The target is a bAvd-like domain-containing protein from the Patescibacteria group.

Target sequence: MSIHTHTPIVEFGPDIPIFTKLYALYSAIAETLPSFPKTQRYSLGERLERIMLDILELLFFVPLSPNKLETLQAMSVKVDLLKVLLRLAKDTQSISEGRYLNLQEMLQEIGKMLGGWIRATKQTEKT

Starting minibinder sequence: GEEEEEEAIKKQYAKLWFKLVDVLGNLYKKRLKKAGDEDAEKIKQIFLSNARRLAAAAVLLGKDDSYEFQRRLKKTQADVIAESQ

All structures and binding changes here are computational predictions, not measurements.

Trial 1 makes p.Lys10Ile in the starting design, our first parent. The lysine, on binder helix 1, only grazes target Leu64. Predicted affinity is essentially unchanged, and the substitution is dropped. Isoleucine does pack against Leu64, but that hydrophobic contact apparently adds little.

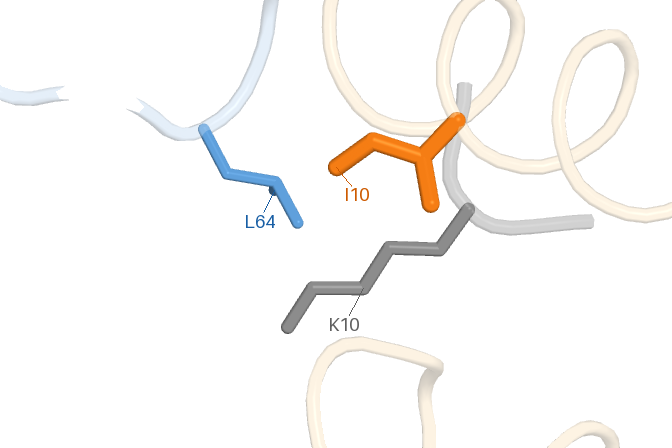
Binder p.Lys10Ile beside target Leu64, with the old side chain gray, the new one orange and the target blue. Only one of the repeated predictions is pictured each time, with dashes for its possible hydrogen bonds; only those that persist from model to model count as bonds in the text.

Trial 2, p.Ile46Thr, alters a helix 2 residue resting against target Tyr42 and Glu46. The variant is expected to bind about as well as the parent, which stays. The smaller threonine keeps only Glu46, so this position's contact with Tyr42 seems dispensable.

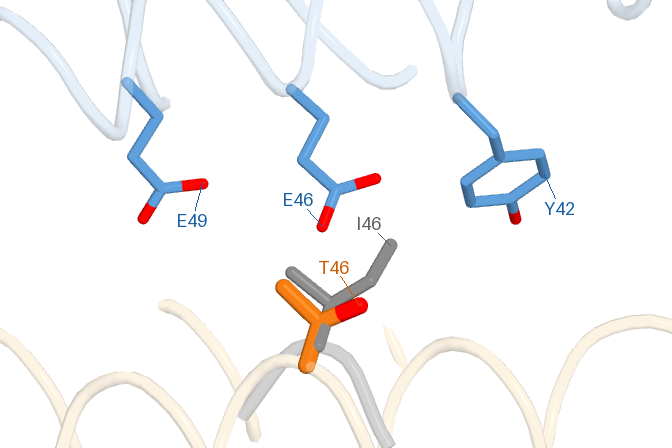
Binder p.Ile46Thr with target Tyr42, Glu46 and Glu49.

Trial 3 is p.Tyr13Phe/p.Tyr28Thr, both on helix 1. Binder Tyr13 lies against target Phe60 and Pro63, while Tyr28 packs against and hydrogen-bonds to target Glu49. Predicted affinity holds level, and neither is kept. Phenylalanine retains the ring's contacts and adds target Leu59, whereas threonine finds no stable partner. A gain may offset a loss, or both may matter little.

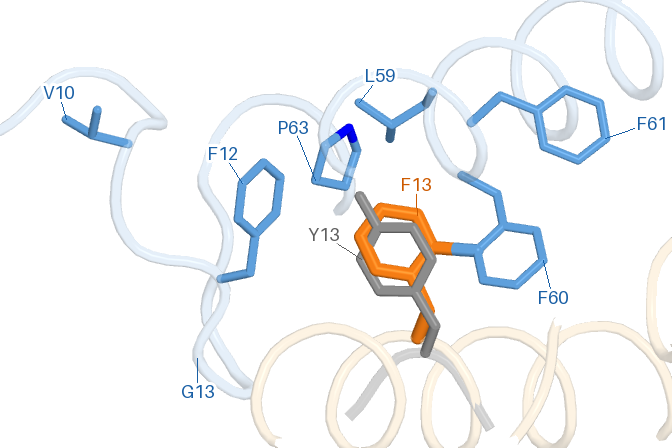
Binder p.Tyr13Phe with target Leu59, Phe60 and Pro63.

Trial 4, p.Leu27Tyr/p.Arg31Ile, stays on helix 1, where Leu27 touches target Ala30. Binder Arg31 hydrogen-bonds to that alanine's backbone, leans on target Leu33 and forms a salt bridge with target Glu49. This is expected to be a weaker binder, so the parent stands. Neither new side chain can be placed reliably. Losing arginine's polar contacts is a plausible cause, but the bulky tyrosine could also contribute.

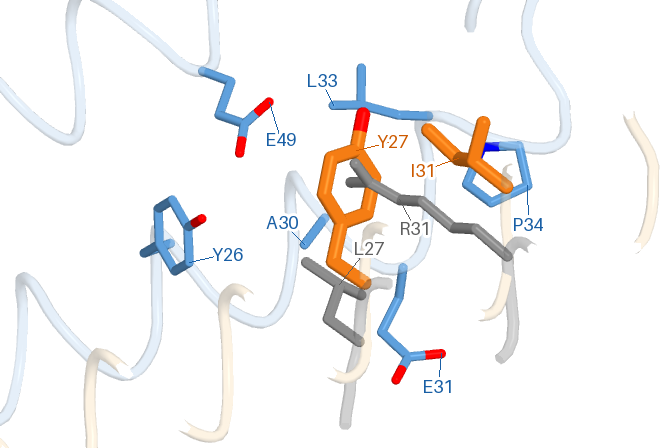
Binder p.Leu27Tyr/p.Arg31Ile with target Ala30, Leu33 and Glu49.

Trial 5, p.Lys30Met/p.Arg31Ile, replaces the same arginine and its neighbour, which brushes target Glu31. Predicted affinity decreases, and the pair is discarded. The pose is too uncertain to read contacts from, though removing positive charges near target Glu31 and Glu49 could cost electrostatic attraction.

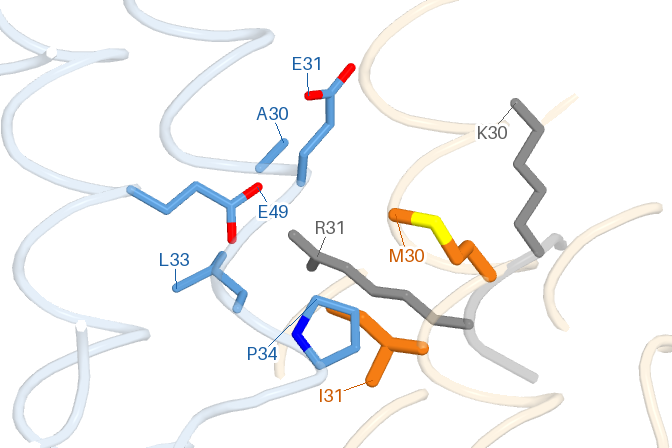
Binder p.Lys30Met/p.Arg31Ile with target Ala30, Glu31 and Glu49.

Trial 6, p.Asp39Glu, lengthens a helix 2 acid that forms salt bridges with target Lys38 and Arg41 and meets target Tyr42 through packing and a hydrogen bond. Predicted affinity barely moves, so aspartate stays. Glutamate holds Arg41 and Tyr42, but both it and binder Glu38 lose Lys38, suggesting that pairing with this lysine is optional.

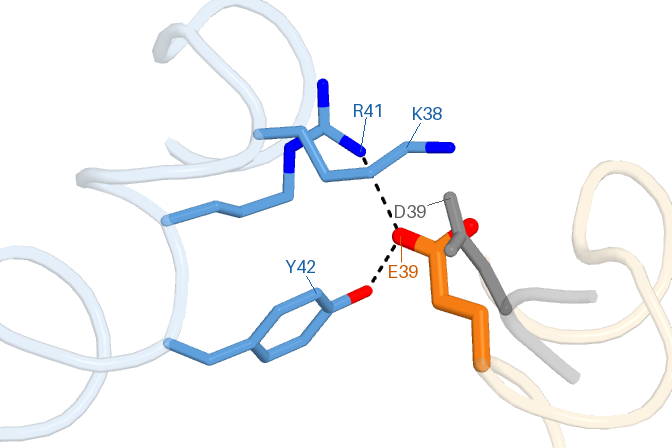
Binder p.Asp39Glu with target Lys38, Arg41 and Tyr42.

In trial 7, p.Lys42Trp replaces a helix 2 lysine lying against target Tyr42. Expected binding is much the same, and the parent is retained. Tryptophan also packs on the tyrosine, but binder Ile46 loses that contact and binder Arg31 loses its hydrogen bond to target Ala30. The larger ring seems to bring no net benefit.

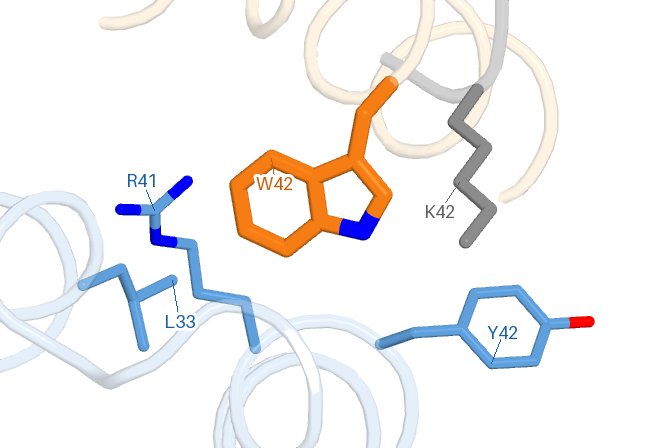
Binder p.Lys42Trp with target Leu33, Arg41 and Tyr42.

Trial 8, p.Tyr13Asn/p.Arg31His, changes the ring over target Phe60 and Pro63 together with the arginine paired to target Glu49. The model predicts a weaker binder, which is set aside. Its binding geometry is unresolved. Asparagine offers less hydrophobic surface, and histidine is shorter than arginine and mostly neutral. Every variant lacking Arg31 has lost predicted affinity, though none changes it alone.

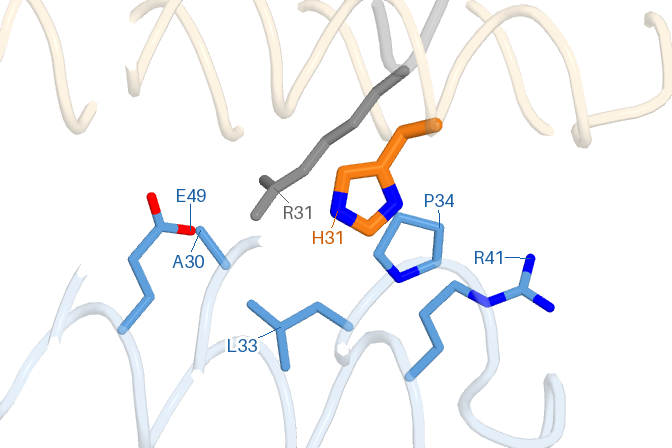
Binder p.Arg31His with target Ala30, Leu33 and Glu49.

Trial 9 is p.Glu6Ser/p.Glu38Ser. Binder Glu6, on helix 1, skims target Leu64, and Glu38, on helix 2, pairs with target Lys38. There is no real change in predicted affinity, and both glutamates remain. Neither serine engages the target consistently, which again suggests that this salt bridge is worth little.

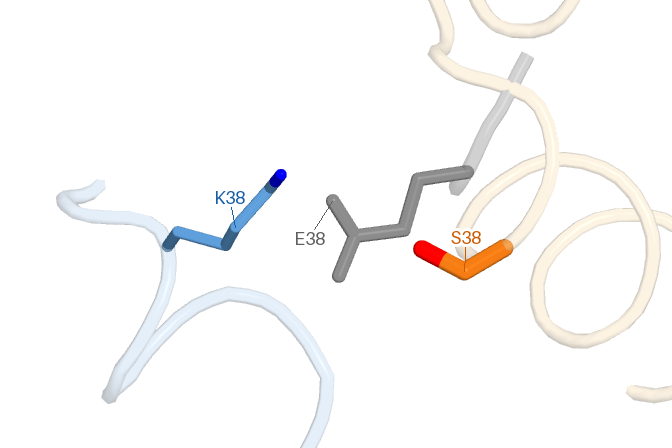
Binder p.Glu38Ser with target Lys38.

Trial 10, p.Leu16His, takes a helix 1 leucine nestled among target Pro14, Phe19 and Phe60. The variant is expected to match the parent and is not adopted. Histidine keeps only Phe19, and the contacts do not explain why the lost packing is tolerated.

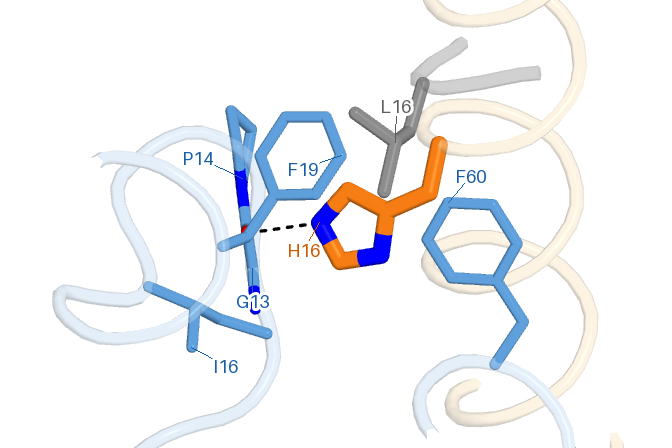
Binder p.Leu16His with target Pro14, Phe19 and Phe60.

Trial 11 makes p.Leu60Met on helix 2, where the leucine meets target Phe61 and Leu64. Predicted affinity is similar, so leucine stays. Methionine holds Phe61 alone, while binder Tyr13 picks up target Ile16, perhaps an even exchange of hydrophobic contacts.

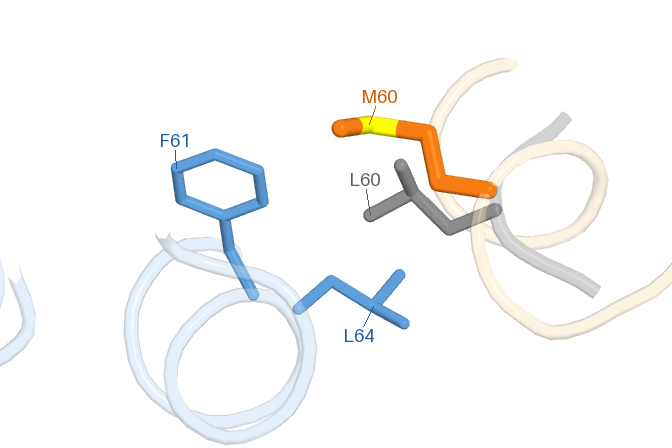
Binder p.Leu60Met with target Phe61 and Leu64.

Trial 12, p.Lys10Leu/p.Leu24Pro, involves lightly engaged helix 1 residues: Lys10 near target Leu64, and Leu24 near target Tyr26 and Glu49. Predicted affinity decreases, leaving the parent in place. No dependable pose emerges. Proline is the likelier culprit because it disrupts helical backbone hydrogen bonding, but the substitutions are not separated.

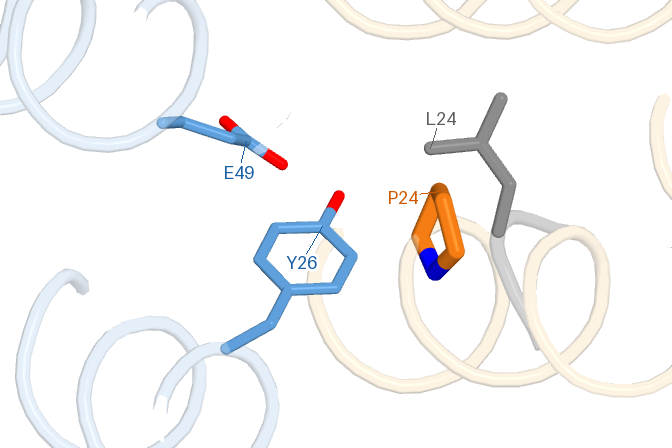
Binder p.Leu24Pro with target Tyr26 and Glu49.

Trial 13, p.Leu16His/p.Glu38Leu, revisits the leucine on target Pro14, Phe19 and Phe60 and the glutamate paired with target Lys38. It is expected to be neither a stronger nor a weaker binder, and the parent continues. Histidine again keeps just Phe19, and the new leucine makes no lasting contact, consistent with the earlier tolerance at both positions.

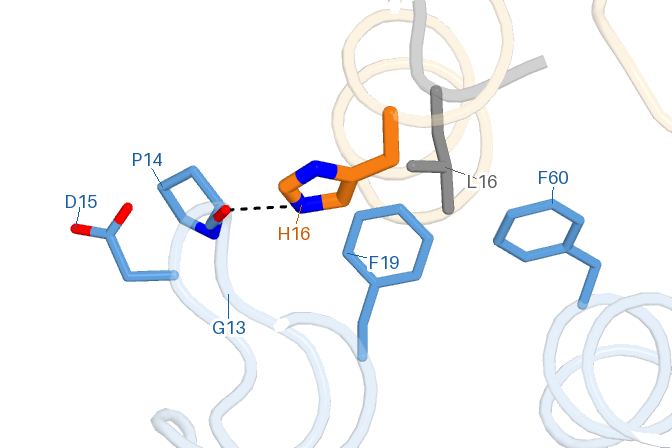
Binder p.Leu16His with target Pro14, Asp15, Phe19 and Phe60.

Trial 14 is p.Val23Ser/p.Ala57Leu. Binder Val23, on helix 1, rests on target Tyr23, and Ala57, on helix 2, scarcely reaches target Glu57. Predicted affinity increases, and this design becomes the parent. Serine still touches Tyr23, while leucine packs against target Glu57 and Phe60. Binder Arg53 gains packing on target Leu53, although binder Arg31 loses its hydrogen bond to target Ala30. Leucine probably fills space that alanine left empty, but neither substitution is tested alone.

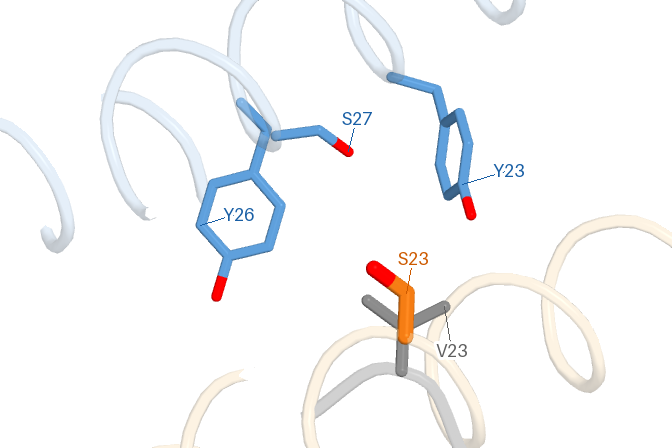
Binder p.Val23Ser with target Tyr23, Tyr26 and Ser27.

Trial 15 makes p.Asp39Asn/p.Lys42Glu. In the new parent both residues pack against target Tyr42, and Asp39 also hydrogen-bonds to it. The result is expected to be a much weaker binder and is rejected. Both replacements make only glancing contact with the tyrosine, and packing is lost between binder Leu24 and target Tyr26 and between binder Arg53 and target Leu53. A loosened hold on Tyr42 is a likely cause, since the tolerated glutamate at 39 and tryptophan at 42 each preserved that contact.

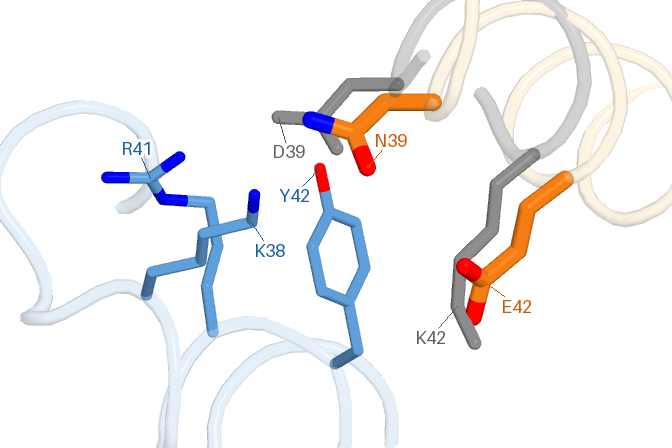
Binder p.Asp39Asn/p.Lys42Glu with target Lys38, Arg41 and Tyr42.

Trial 16, p.Leu27His, changes the helix 1 leucine lying on target Ala30. Predicted affinity increases greatly, and the substitution is kept. Histidine packs on the same alanine. Farther away, binder Leu60 gains packing on target Phe60 and Phe61, while binder Leu24 loses target Tyr26. A compact polar ring may suit the nearby acidic surface or let the helices settle differently, but the local contacts do not explain so large a gain.

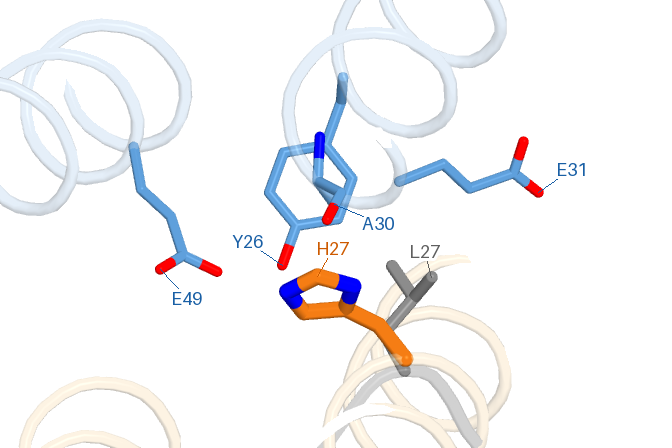
Binder p.Leu27His with target Tyr26, Ala30, Glu31 and Glu49.

The best design overall carries p.Val23Ser/p.Leu27His/p.Ala57Leu. Its interface is confidently modelled, and it is expected to be a much stronger binder than the start.

Final sequence: GEEEEEEAIKKQYAKLWFKLVDSLGNHYKKRLKKAGDEDAEKIKQIFLSNARRLAALAVLLGKDDSYEFQRRLKKTQADVIAESQ

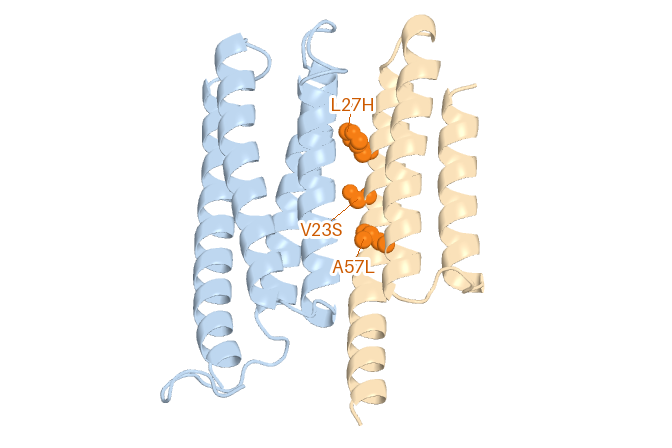
The final complex, with the target pale blue, the binder pale orange and side chains that differ from the start as orange spheres.

The predictions favor a helical binder that covers the hydrophobic surface around target Phe60 with aromatic and aliphatic side chains, here binder Tyr13, Leu16, Trp17, Leu20, Leu57, Leu60 and Leu61. Leucine at 57 is favored in combination with serine at 23, while histidine at 27, over target Ala30, is the only gain traced to a single substitution.

Around target Tyr42, they favor an acid at binder position 39 and a side chain at 42 that can lie against the ring, such as lysine or tryptophan. Arginine at binder position 31, facing target Glu49, appears worth keeping. Binder Arg53 similarly pairs with target Asp54 and Glu57, though it is never varied. Salt bridges to target Lys38 and extra packing on target Leu64 seem to matter little. On the evidence of paired substitutions, the predictions argue against replacing binder Arg31, putting proline inside helix 1, or giving up the contacts of positions 39 and 42 with target Tyr42.